Student: What surface does this minibinder cover on its target, the pyridoxamine 5'-phosphate oxidase N-terminal domain-containing protein from Rhodococcus?

The target is: MTETAPSTLSIPDTVQKRLSDESVIWLTTVDRHGGPVPTPVWFLWSGESFLLFSQPGTAKLANITTRPRVAVNLEADSGGGHVAVFTGTAAVAEGVDDEWRRYVDKYEAGMRSLDYSPDAFRADYSVPVRVTPTRFRGW

The 74-residue starting design is: PDYDAIDYDALSPDELRQVLALIYSEMMQDAIENADAWTGFEKKLFRESIRKVMKNYGEYIEPGFMEIFYEFLQ

Predicted complex (target, then binder):
């Protein structure tokens, strides 16, 4: 087995801080006709990948099953107008317990505002999806 | 448009804002076309995102996009 050297994805420190601080990122998946389907999602940036939780039976899950190439971009932010776009691959993830705890730390207040306990949210948004970026473009 | 071909480092700040406004507008139009399948949660996230883009880039957003966004926010 040939070990692939990590992609030297150079992410500016300002973008890494935004990945930690910001609530919403846009996931664009590709439907069966080749069309882009952008969806806003909550996410955890692990330092190397994005982890999000989806309801089962959604378009994003159907799309990545056969077409795993995706784009992820940060929202237009106040004051800067900085663009951060990642492309990479998405797959259903396993073994996410440590990341789930970090995700709860990030979003527990948001979950409460939606009348969710973390357990109830996880039961409804039961499908973890990992996006592994291979390219970054930012300005 | 081929956004991958643009040399973003060569753009003036105003040109960059114009390109960004277009990128976000097209992404949000595509998202709205798929919003029928969204939960209330996803719609809430999206409304917050539209408001941010309109606030930050509104003077660069083409009127046709603004009409679409305003109607979705109703």
């Amino acid at each position: 087995m040939t070990e692939t050297a990590p992609s030297t994805l150079s992410i500016p420190d300002t973008v890494q801080k935004r990945l930690s601080d910001e609530s919403v990122i846009w996931l664009t998946t590709v439907d069966r006709h080749g069309g882009p389907v952008p969806t806003p999602v909550w996410f955890l940036w692990s330092g190397e990948s994005f982890l999000l939780f989806s309801q089962p039976g959604t378009a994003k899950l159907a799309n990545i099953t056969t077409r795993p190439r995706v784009a992820v971009n940060l929202e237009a932010d106040s004051g800067g107008g900085h663009v951060a776009v990642f492309t990479g691959t998405a797959a259903v993830a396993e073994g996410v317990d440590d990341e789930w705890r970090r995700y709860v730390d990030k979003y527990e207040a948001g979950m409460r505002s939606l009348d969710y306990s973390p357990d109830a949210f996880r039961a409804d948004y039961s499908v973890p999806v990992r996006v592994t970026p291979t390219r970054f473009r930012g300005w | 448009p081929d956004y991958d071909a643009i040399d973003y480092d060569a753009l003036s700040p105003d040109e960059l804002r114009q390109v960004l406004a277009l990128i976000y507008s097209e992404m949000m139009q595509d998202a709205i076309e798929n919003a029928d399948a969204w939960t209330g949660f996803e719609k809430k996230l999206f409304r917050e995102s539209i408001r941010k883009v309109m606030k930050n880039y509104g003077e660069y957003i083409e009127p046709g996009f603004m009409e679409i966004f305003y109607e979705f926010l109703q």

Tutor: Two binder helices lie across target strands bearing Trp26, Pro38 and Pro40, and reach the loop from Leu74 to His82. All structures and outcomes here are computed rather than measured, so real binding may differ.

Student: What do the binder edits Thr39Gln and Tyr57Leu do together?

Tutor: Thr39, in the loop between the helices, rests on target Gln55, and Tyr57, in the second helix, on target Ala76. The candidate ranks about level with the start, which stays. Gln39 only grazes target Gln55 and Tyr125, and Leu57 hardly reaches Ala76, suggesting that neither original contact is decisive.

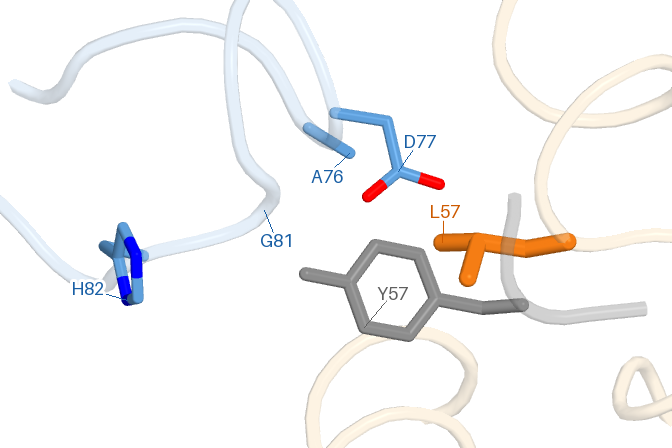
Tyr57Leu is shown with the old side chain gray, the new one orange, and target Ala76, Asp77, Gly81 and His82 blue. In every panel, a dashed line is a polar contact in that particular model; the text goes by what most predictions agree on, which may be fewer bonds.

Student: How about Ala31Met with Phe41Tyr?

Tutor: Ala31, in the first helix, meets target Trp26 and Pro38. Phe41, in the second, sits against target Trp42, Leu114 and Tyr125. This is a poorer predicted binder than the start. It has no reliable placement on the target, so contacts cannot explain the result or single out either edit.

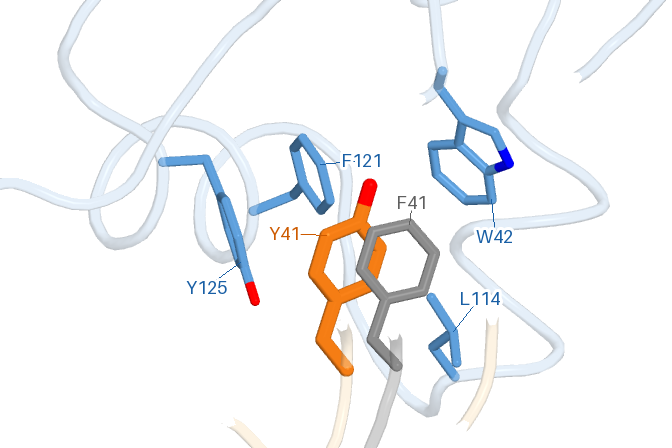
Phe41Tyr is shown with target Trp42, Leu114, Phe121 and Tyr125.

Student: And Ile23Phe with Met27Gln?

Tutor: Both are in the first helix, where Ile23 has no steady partner and Met27 lies on target Trp26 and Pro38. The candidate is far more likely to bind, by the model, and becomes the best design so far. Phe23 leans on target Asn73, while Gln27 hydrogen-bonds to it and keeps methionine's contacts. Binder Arg17 and Ser49 gain hydrogen bonds to the target's Gly79 backbone and Trp26, respectively, though binder Tyr24 loses its bonds to the target backbone. Engaging Asn73 probably helps, but the edits share the credit.

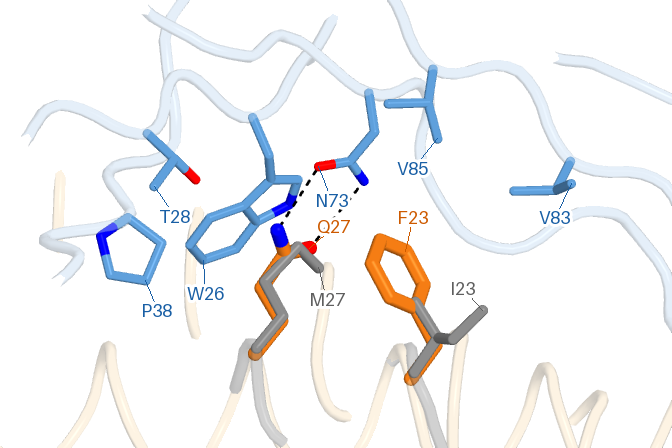
Met27Gln and Ile23Phe appear with target Trp26, Pro38, Asn73 and Val83.

Student: From there, what does Phe46Tyr do?

Tutor: Phe46, in the second helix, touches target Trp26. The ranking is essentially unchanged, and phenylalanine stays. Tyrosine meets the same ring, so its hydroxyl seems to add little.

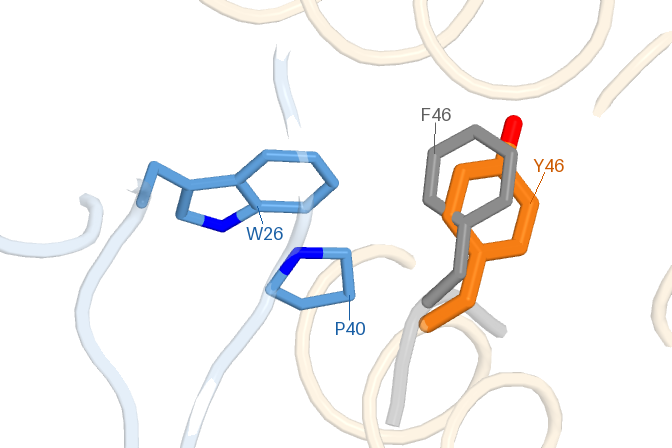
Phe46Tyr is drawn beside target Trp26 and Pro40.

Student: What about Gln27Leu?

Tutor: Gln27 contacts target Trp26 and Pro38 and bonds to Asn73. The candidate ranks far lower than the best design so far. Leucine preserves the packing but cannot make that hydrogen bond, and the bond from binder Ser49 to target Trp26 also disappears. The site appears to need a polar tip as well as bulk.

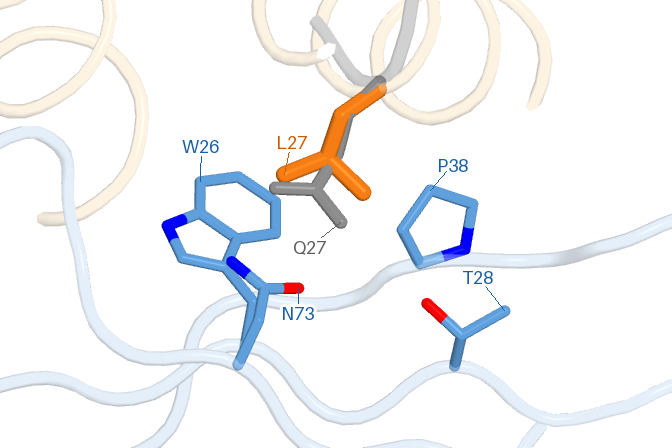
Gln27Leu is shown with target Trp26, Thr28, Pro38 and Asn73.

Student: How do Asp30Asn and Asn34Arg fare?

Tutor: Late in the first helix, Asp30 touches target Pro38 and Asn34 touches target Val37. The pair underperforms in silico. Arg34 adds a salt bridge to target Asp31 and a hydrogen bond to the Pro36 backbone, but Asn30 has no steady contact, and binder Leu16 and Leu20 leave target Gly81. Those losses may outweigh the new polar contacts.

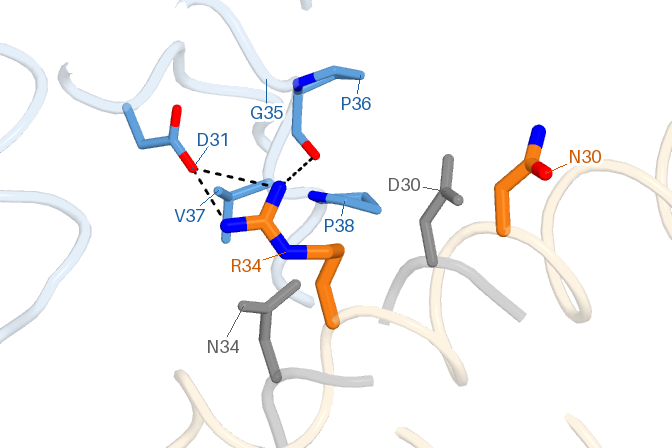
Asn34Arg and Asp30Asn appear with target Asp31, Pro36, Val37 and Pro38.

Student: What happens with Phe46Ala?

Tutor: This removes the ring lying against target Trp26. The result is a better predicted binder, and Ala46 is carried forward. Alanine still touches Trp26, so the contacts offer no clear explanation. Perhaps a small side chain lets the helix settle more comfortably than either aromatic residue does.

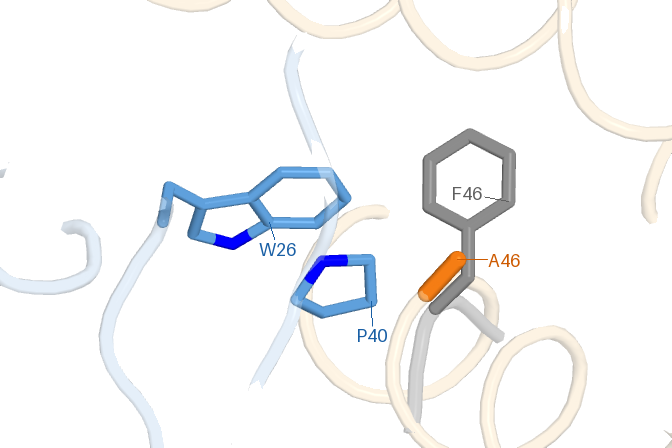
Phe46Ala is drawn beside target Trp26 and Pro40.

Student: And Met28Tyr with Ala46Val?

Tutor: Met28 and Ala46 reach target Trp26 from different helices. The candidate roughly ties with the best design so far, so neither edit is kept. Both new residues touch Trp26, and Val46 adds target Pro40. Modest extra bulk seems tolerated in this combination.

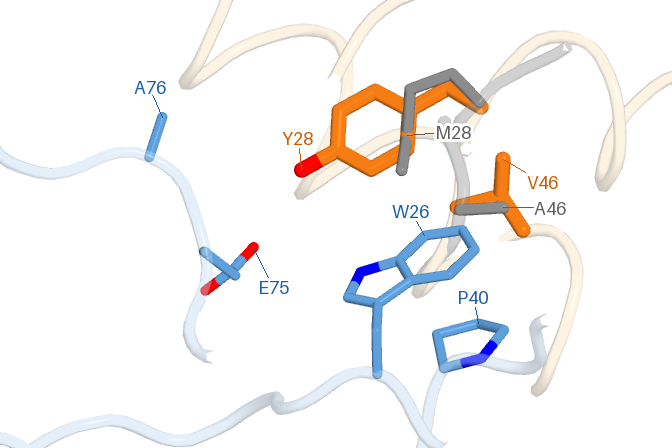
Ala46Val and Met28Tyr appear with target Trp26, Pro40, Glu75 and Ala76.

Student: What does Tyr24Phe change?

Tutor: Tyr24, in the first helix, lies along target Glu75 and Ala76. The candidate is about as likely to bind, by the model, and tyrosine stays. Phenylalanine holds both contacts and reaches target Val83, which suggests the hydroxyl is dispensable.

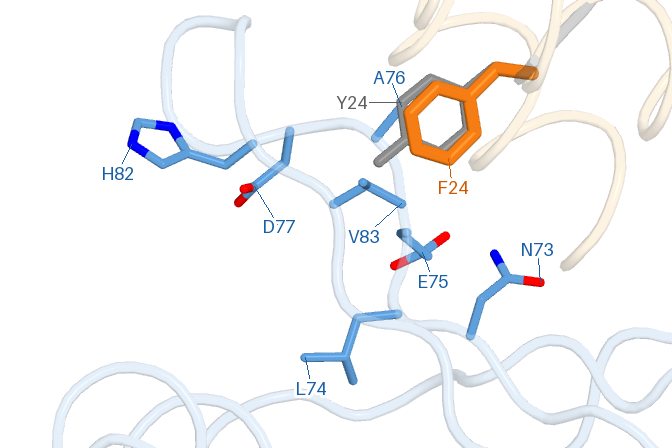
Tyr24Phe is shown with target Glu75, Ala76 and Val83.

Student: How about Ser49Met?

Tutor: Ser49, in the second helix, hydrogen-bonds to target Trp26 and Glu75. This candidate ranks lower. Methionine spreads over target Val24, Ile25, Trp26 and Glu75, but the bonds are gone and binder Ala46 loses Trp26. Broader nonpolar contact apparently cannot replace a small, well-placed hydroxyl.

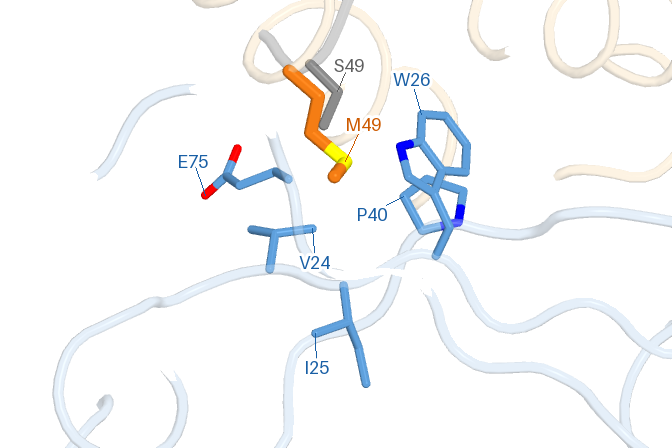
Ser49Met is drawn with target Val24, Ile25, Trp26 and Glu75.

Student: And Glu42Phe?

Tutor: Glu42, early in the second helix, touches target Thr39 and forms a salt bridge with Lys60. The edit makes the design less likely to bind, by the model. Phenylalanine meets target Thr39 and Tyr125 but offers the lysine no opposite charge, which is the likely cost.

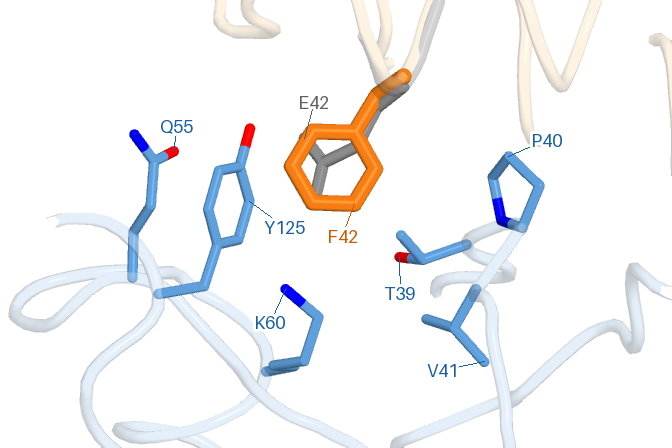
Glu42Phe appears with target Thr39, Lys60 and Tyr125.

Student: What comes of Val53Ser?

Tutor: Val53, in the second helix, only brushes target Ala76. The candidate underperforms in silico. Serine is just as marginal there, while binder Met28 loses target Trp26 and binder Ala46 gains target Pro40. Direct contact explains little; valine may help hold the binder's helices in position.

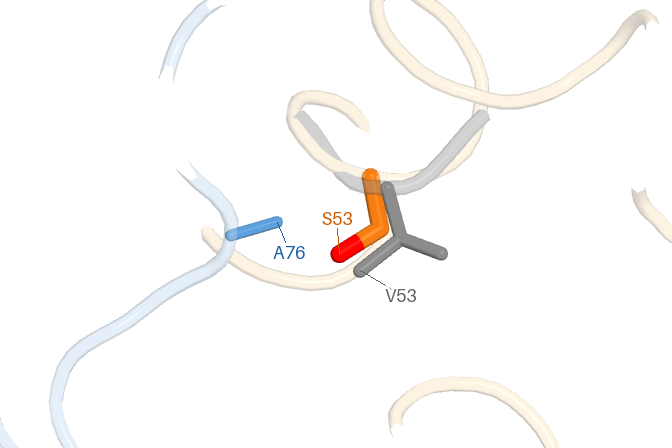
Val53Ser is shown beside target Ala76.

Student: What about Tyr24Ile with Tyr57Arg?

Tutor: Tyr24 rests on target Glu75 and Ala76. Tyr57 now touches target Ala76 and Gly80 and hydrogen-bonds to Asp77 and the Gly81 backbone. This is a far poorer predicted binder. Ile24 retains only Ala76, and Arg57 trades tyrosine's contacts for a salt bridge to Asp77. Removing both rings probably loosens the hold on this loop, though neither edit is isolated.

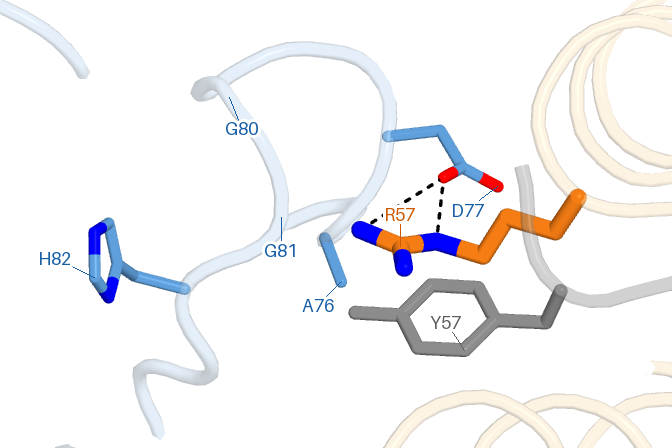
Tyr57Arg is drawn with target Ala76, Asp77, Gly80 and Gly81.

Student: And Tyr24Glu?

Tutor: Again the ring on target Glu75 and Ala76 is replaced. The candidate ranks far lower. Glutamate touches Ala76 and bonds to its backbone, but binder Ala46 loses its contact with target Trp26, and binder Ser49 its bond to it. The position seems to favor an aromatic ring, and a negative charge near target Glu75 and Asp77 may add repulsion.

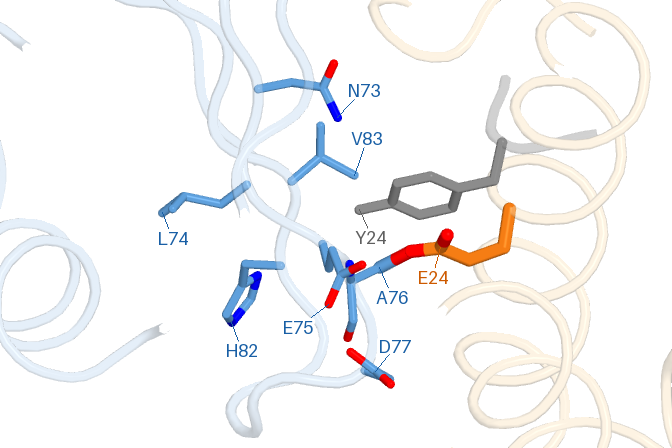
Tyr24Glu is shown with target Glu75, Ala76, Asp77 and Val83.

Student: How do Met28Phe and Trp38Leu fare?

Tutor: Met28 touches target Trp26, while Trp38, in the connecting loop, covers target Trp26, Thr39 and Pro40. The pair outperforms the best design so far in silico, and both edits are kept. Phe28 lies against Trp26, Leu38 touches only Thr39, and binder Ala46 gains Pro40. Shifting aromatic bulk from loop to helix may improve the fit around Trp26, but either edit could be responsible.

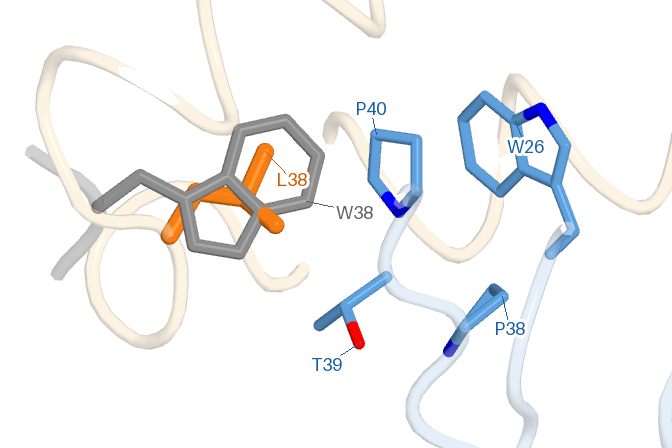
Trp38Leu appears with target Trp26, Pro38, Thr39 and Pro40.

Student: What do Leu16Phe and Tyr57Ser do?

Tutor: Leu16, in the first helix, meets target Gly81 and Trp139. Tyr57 touches target Ala76 and Gly79 and bonds to Asp77 and the Gly81 backbone. The candidate ranks about the same and is not adopted. Phe16 keeps only Trp139 and Ser57 has no steady contact, while binder Tyr8 gains a hydrogen bond to Trp139. Either Tyr57 matters less than its contacts suggest, or the other edit compensates.

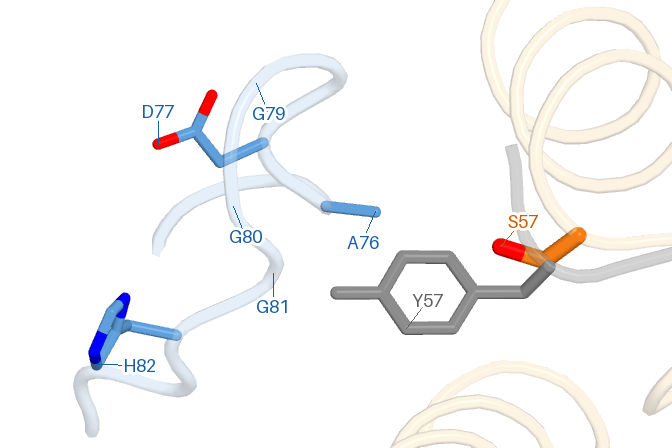
Tyr57Ser is drawn with target Ala76, Asp77, Gly79 and Gly81.

Student: Which design is best overall?

Tutor: The one carrying Ile23Phe, Met27Gln, Met28Phe, Trp38Leu and Phe46Ala. It is a far better predicted binder than the start, with a confidently modelled interface.

Its sequence is: PDYDAIDYDALSPDELRQVLALFYSEQFQDAIENADALTGFEKKLARESIRKVMKNYGEYIEPGFMEIFYEFLQ

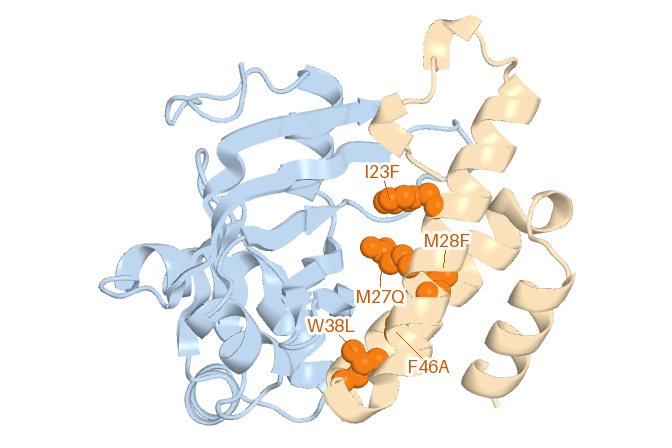
The whole complex shows the target in pale blue and the binder in pale orange, with side chains that differ from the start as orange spheres.

Student: So what does this target want from a binder?

Tutor: The predictions favor a close fit around target Trp26, with a small side chain at binder position 46 and Phe28 paired with Leu38. They also favor specific polar partners: binder Gln27, alongside Phe23, for target Asn73; binder Ser49 for target Trp26 and Glu75; and binder Glu42 for target Lys60. Binder position 24 does best with an aromatic ring, and position 53 prefers valine to serine. Binder Leu20, Phe41 and Leu45 supply further nonpolar contact, though none is varied alone.

The predictions disfavor nonpolar replacements at binder positions 27, 42 and 49, and an acid at 24. They also suggest that a new salt bridge is a poor trade when existing packing is lost with it.